# Fitting a nanobody to a helix and a strand

A protein surface that sets greasy side chains beside charges and backbone polar groups poses a chemical problem: a binder must cover the first without stranding the others away from water. The target here, a monooxygenase sequence, offers such a surface, and the binder is a nanobody. Every structure and every effect on binding described below is a computational prediction, not a measurement.

Target: MSSTEEQAFDYVGIALGRSVEGDALAEALAEGEGVELVPQASYWEVKARGRLRLDFEELSEATGLDVDSELIQVLMSTYYGRMVNTDEAILLFHDPLEAMEYM

Starting nanobody: QVQLVESGGGLAQAGGSLRLSCAASGRTFSIYIMAWFRQPPGKEREFVAAGSWDGDSTYYADSVKGRFTISRDNAKNTVYLQMNSLKPEDTAVYYCAAVDDSGGESSPLTPYWGQGTQVTVSS

Modelled complex:
Amino acid sequence: MSSTEEQAFDYVGIALGRSVEGDALAEALAEGEGVELVPQASYWEVKARGRLRLDFEELSEATGLDVDSELIQVLMSTYYGRMVNTDEAILLFHDPLEAMEYM
Amino acid sequence: QVQLVESGGGLAQAGGSLRLSCAASGRTFSIYIMAWFRQPPGKEREFVAAGSWDGDSTYYADSVKGRFTISRDNAKNTVYLQMNSLKPEDTAVYYCAAVDDSGGESSPLTPYWGQGTQVTVSS
Repeated sequence: MSSTEEQAFDYVGIALGRSVEGDALAEALAEGEGVELVPQASYWEVKARGRLRLDFEELSEATGLDVDSELIQVLMSTYYGRMVNTDEAILLFHDPLEAMEYM
Repeated sequence: QVQLVESGGGLAQAGGSLRLSCAASGRTFSIYIMAWFRQPPGKEREFVAAGSWDGDSTYYADSVKGRFTISRDNAKNTVYLQMNSLKPEDTAVYYCAAVDDSGGESSPLTPYWGQGTQVTVSS
């Protein structure tokens, strides 16, 4: 396959610090379709092509934590993509036009 | 920093057409993603269509694909929504939005809204 496909610039993602809560979130997110978990020395990189959904209810059920936007944003050190914060989820989009749908 | 005024709304029959315009004033129009939203009676505002700052890319809600077309004329600081094959469920106040994406990846998007124009489609 071409190297261009392997280096696609359409990834979005977050960096979650290594902690009990950060590990739990990273593992829960990694169960999602198309979600890649990349271990790094001091954080987890959680990424997907095109878009990534951090659903509060699903993550709360999977982790046993009370997951909301505030908890996720405390635990993530950075992200890449265009972020939209809704009542139900944090969403990341590579294409800002697709993000408009949730504004 | 940008002001948006919609026009072209009105009454239409099902199967008819309308063309909405959104005139922008203020700072440079060509840096904004332009979008249309609508608020049907008794419902929350919903996305309709968006176009990139250069007009080369577009994105549509499933309910309007193939019927509505967004376009822009950067020389006139205007974005358009051509609405064809209108249905009664297209009845709504239509809002133009401008979104500054210059903050890039690690920044939230911030929309600027127009005041809206009413579209009413009767059977």

Numbering runs sequentially along each chain, without an antibody scheme. At the start, binder I33, F37, F47, A50 and V99 surround M100 on a target helix. The binder's CDR3 loop reaches the target strand region around Y79, and binder D101 forms a salt bridge with target R82. Each variant is built on the running best.

## The acidic side of the helix

If the binder takes on Y59->N and V99->L, its engagement with the target will likely be preserved. In CDR2, asparagine keeps the hydrogen bond to target E101 but gives up the tyrosine's packing against L97, E98 and E101. In CDR3, leucine reaches target M103 as well as M100. Gains and losses may cancel, and neither replacement is kept.

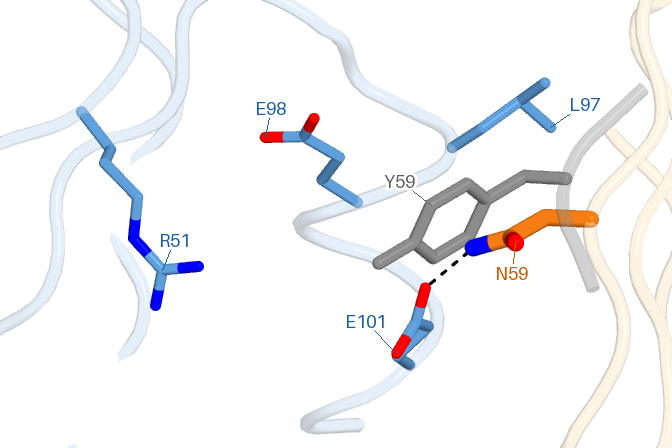
Y59->N near target L97, E98 and E101, with the old side chain gray, the new one orange and target residues blue. Only one of the repeated predictions is pictured each time, with dashes for its possible hydrogen bonds; only those that persist from model to model count as bonds in the text.

The predicted outcome of Y59->H is no real change. Histidine lies against the same three target residues and also hydrogen-bonds to E101, so a smaller polar ring appears to do the same job. The starting design remains the running best.

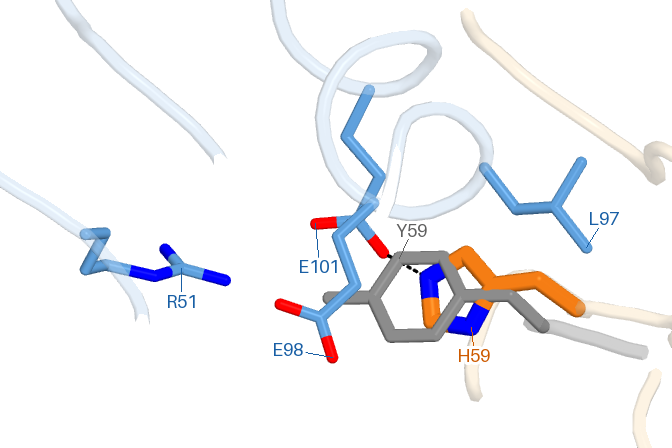
Y59->H beside target L97, E98 and E101.

## CDR3 along the strand

The pair S107->T and P108->V is predicted to boost affinity. Binder S107 had a hydrogen bond to target Y79, whereas T107 pairs backbone to backbone with G81 and M83. V108 rests on target M83, which proline only grazed. Both new residues are β-branched and favor an extended chain, which plausibly suits strand pairing. Their contributions cannot be separated, and both are carried forward.

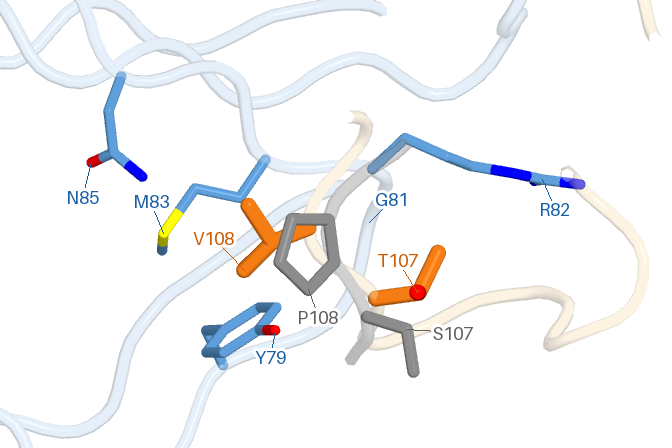
S107->T and P108->V alongside target Y79, G81 and M83.

The variant with G104->Y and V108->M should bind less tightly than the running best. Binder G104 skims target R82, but tyrosine there finds no steady partner. Methionine keeps the contact with target M83 and adds a hydrogen bond to Y79. Losing glycine's flexibility may be the cost, though the pair leaves this open. Both are discarded.

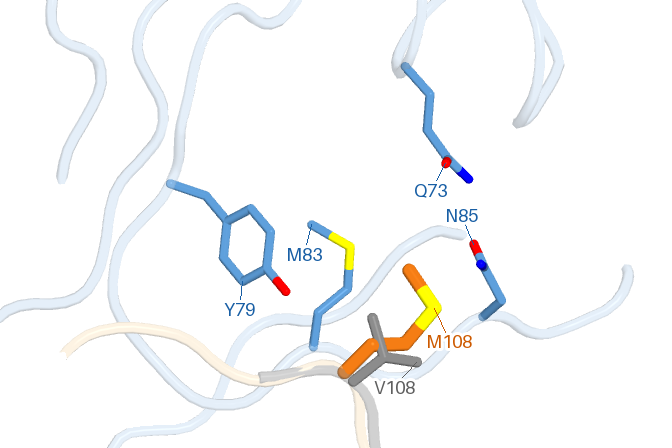
V108->M near target Y79 and M83.

## Around the helix

With A35->F and G51->A, the interface is likely worse than that of the running best. Phenylalanine in CDR1 presses on target M100, which alanine hardly reached, while position 51 in CDR2 stays at the fringe of target L97. The contacts do not explain the loss, although crowding is possible. Neither replacement is retained.

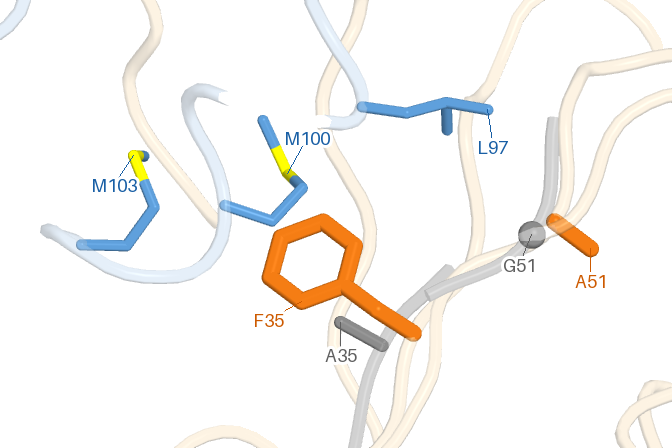
A35->F and G51->A near target L97, M100 and M103.

In the modelled complex, the variant with S30->D and Y59->K binds more favorably than the running best. Binder position 30, in CDR1, has no steady target contact before or after. Lysine still lies along target L97, E98 and E101, and exchanges the hydrogen bond to E101 for a salt bridge with E98. A positive charge suits this acidic patch, but D30 may contribute indirectly. Both join the running best.

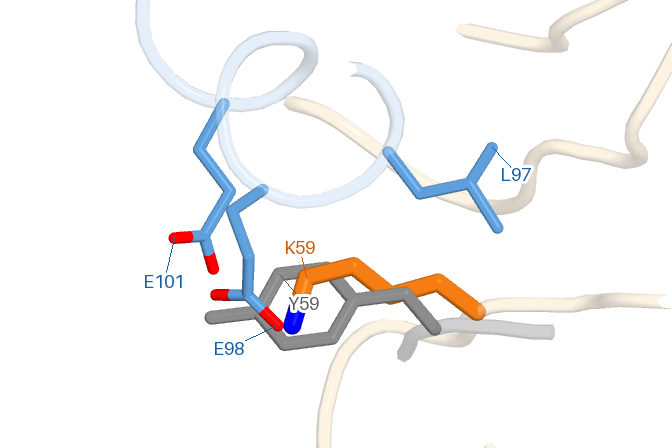
Y59->K beside target L97, E98 and E101.

If the binder takes on V99->A and G104->E, its engagement will likely be impaired. Alanine still meets target M100 but loses the valine's contact with M103, and glutamate finds no lasting partner despite nearby target R82. Binder F37 and F47 also slip off M100, and the K59 salt bridge disappears. Thinner cover over the methionines or an altered loop could be responsible. The pair is dropped.

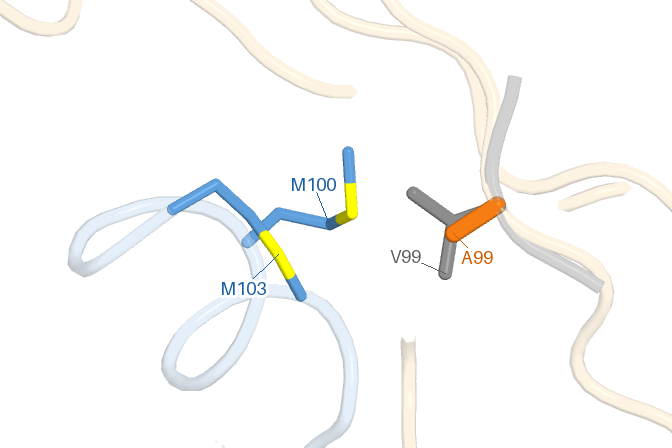
V99->A facing target M100 and M103.

## CDR3 beside the target arginine

The computed outcome of E105->D is essentially no change. The shorter acid in CDR3 trades a hydrogen bond to target H94 for a salt bridge with R82, apparently an even exchange. E105 stays.

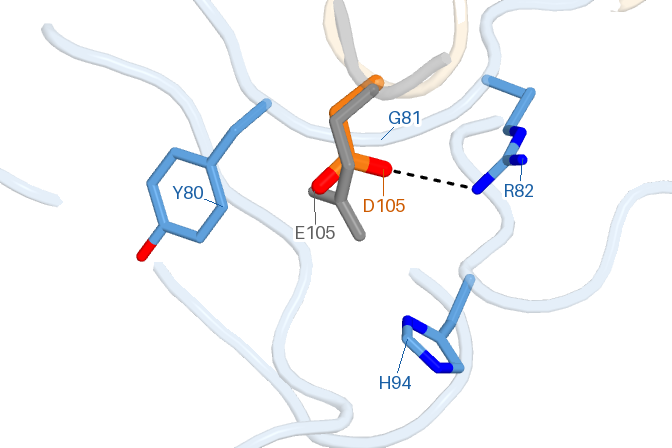
E105->D near target R82 and H94.

L109->D is predicted to compromise affinity severely. Binder L109 nestles among target R82, V84, P96 and M103, and its backbone pairs with M83. Aspartate loses this whole arrangement, retaining only a glancing contact with M103. A charge is costly to bury in a largely nonpolar hollow, which probably explains why even the neighboring arginine does not rescue it. Leucine is retained.

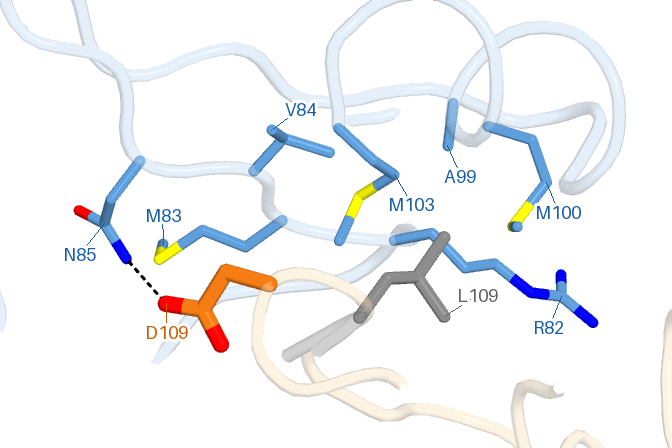
L109->D among target R82, M83, V84 and M103.

## Side chains on the helix and strand

The variant with I33->V and K59->Y should bind less tightly than the running best. In CDR1, valine keeps the isoleucine's contacts with target P96 and M100. Tyrosine restores the hydrogen bond to target E101 at the expense of the E98 salt bridge. This again points toward lysine, although the smaller residue at 33 could share the blame. Neither is adopted.

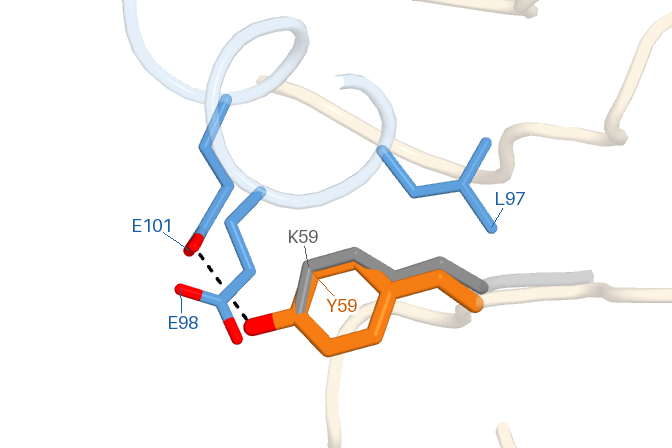
K59->Y beside target L97, E98 and E101.

With I33->L and L109->V, the interface is likely about equal to that of the running best. L33 still covers target P96 and M100. V109 no longer reaches P96, but touches R82, M83, V84 and M103 and preserves the backbone pairing. Both sites seem to tolerate these nonpolar exchanges, even though some contacts elsewhere lapse. The running best stands.

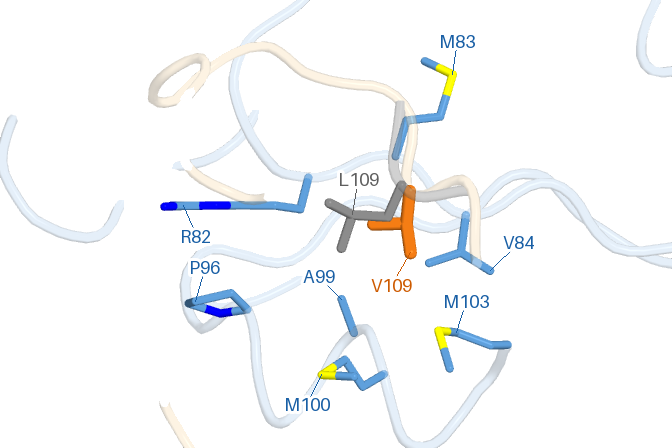
L109->V among target R82, M83, V84, P96 and M103.

In the modelled complex, the V108->L variant binds about as favorably as the running best. Leucine also leans on target M83 and adds a backbone hydrogen bond to Y79, without evident benefit. Valine seems large enough, and it stays.

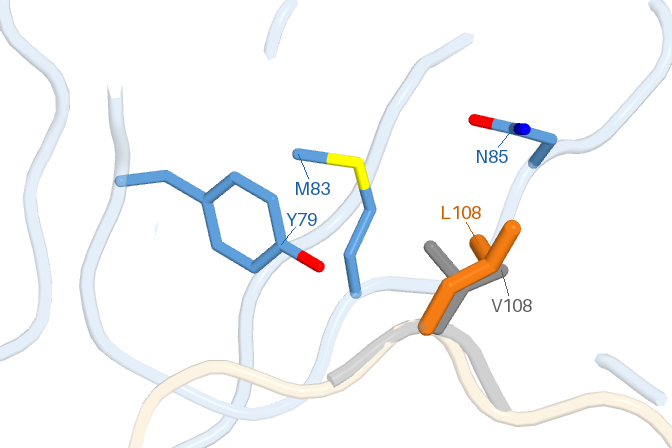
V108->L near target Y79 and M83.

## The outskirts of CDR2 and CDR1

If the binder takes on D56->R, its engagement will likely be preserved. Neither residue at this CDR2 position touches the target steadily, which may be why reversing the charge matters so little. The replacement is not kept.

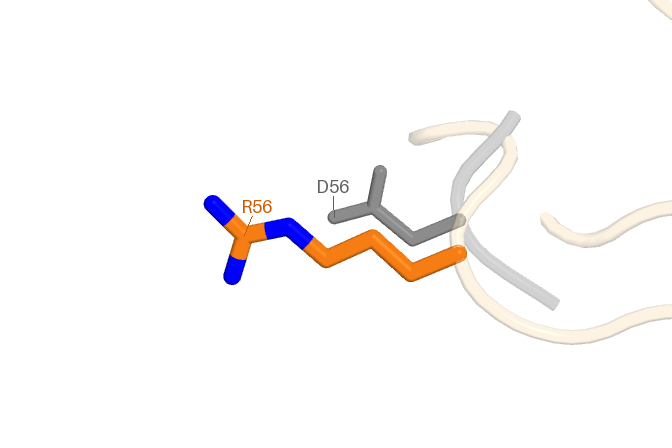
D56->R, with no target residue close enough to be drawn.

The predicted outcome of I31->G is an improvement. Neither side of this CDR1 exchange has a steady target contact. Nearby, binder I33 regains a contact with target L97, while K59 moves off E98. Glycine may let the loop settle differently, but the contacts offer no direct explanation. G31 is carried forward.

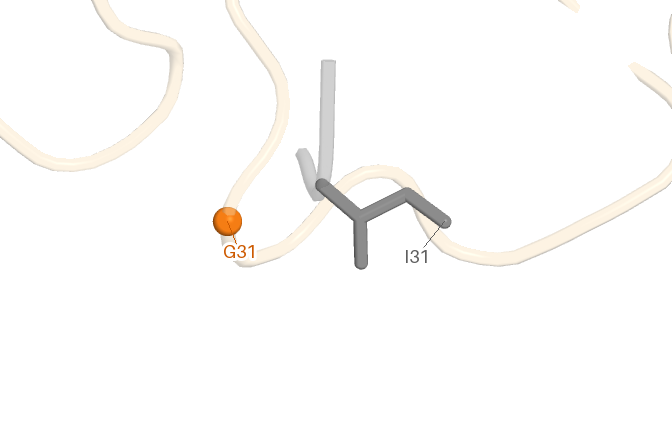
I31->G, with no target residue close enough to be drawn.

## The CDR3 approach to R82

The pair D101->Y and G104->A is predicted to compromise affinity. Tyrosine maintains binder D101's contact with target P96 but cannot form its salt bridge with R82. Binder G104 now makes a backbone hydrogen bond to R82, which alanine also loses. The arginine thus gives up two partners, and either loss could matter. Both replacements are set aside.

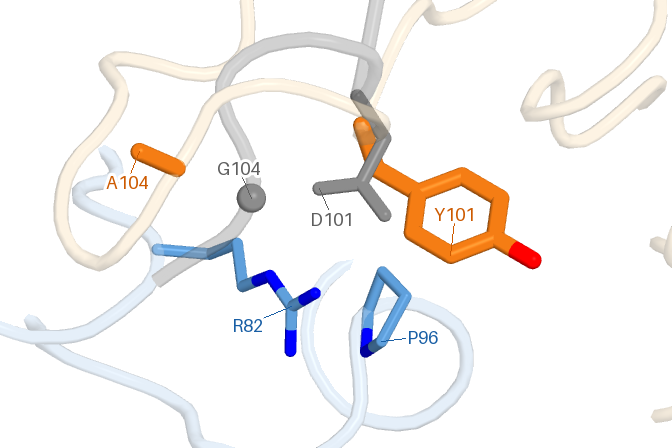
D101->Y and G104->A near target R82 and P96.

The variant with G104->E and L109->V should bind far less tightly than the running best. Glutamate forfeits the glycine's hydrogen bond to target R82 and gains no steady contact. Valine keeps the backbone pairing with M83 but falls short of P96. Because V109 was tolerated in an earlier combination, suspicion falls mainly on E104, though the two may compound each other. Neither is kept.

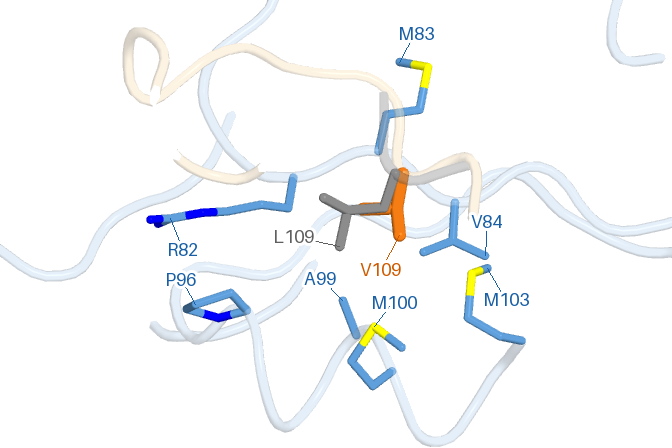
L109->V beside target R82, M83, V84 and M103.

## The assembled interface

The best design overall carries S30->D, I31->G, Y59->K, S107->T and P108->V. It is predicted to bind far better than the starting nanobody, and its interface is modelled with confidence.

Final nanobody: QVQLVESGGGLAQAGGSLRLSCAASGRTFDGYIMAWFRQPPGKEREFVAAGSWDGDSTKYADSVKGRFTISRDNAKNTVYLQMNSLKPEDTAVYYCAAVDDSGGESTVLTPYWGQGTQVTVSS

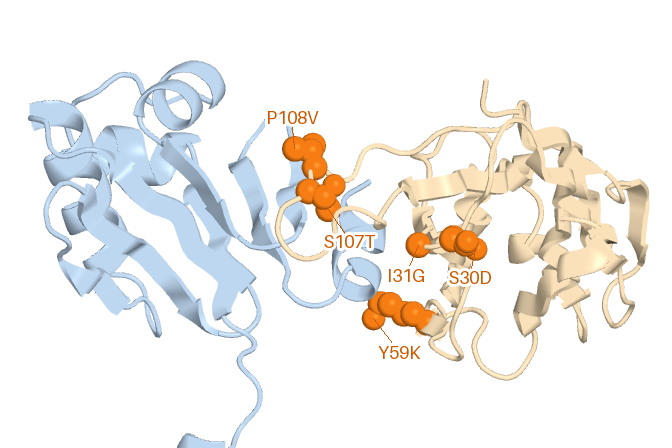
The whole final complex, with the target pale blue, the binder pale orange and side chains that differ from the start as orange spheres.

On the target helix, the predictions favor nonpolar cover for P96, L97, M100 and M103, supplied by binder I33, F37, F47, A50, V99 and P111. Variants with a bulky residue at 35 or alanine at 99 fare worse, though neither change is tested alone. Lysine is favored at 59, with the caveat that its salt bridge is absent from the final model, where it touches only L97. Glycine at 31 seems to help indirectly.

Along the target strand, the predictions favor an extended CDR3 whose backbone pairs with G81 and M83, with threonine at 107, valine or leucine at 108, and a nonpolar residue at 109. Near target R82, they favor keeping binder D101 and G104; every variant that replaces this glycine does worse, although always alongside a second replacement. The clearest thing to avoid is an acidic residue in the hollow that binder L109 fills.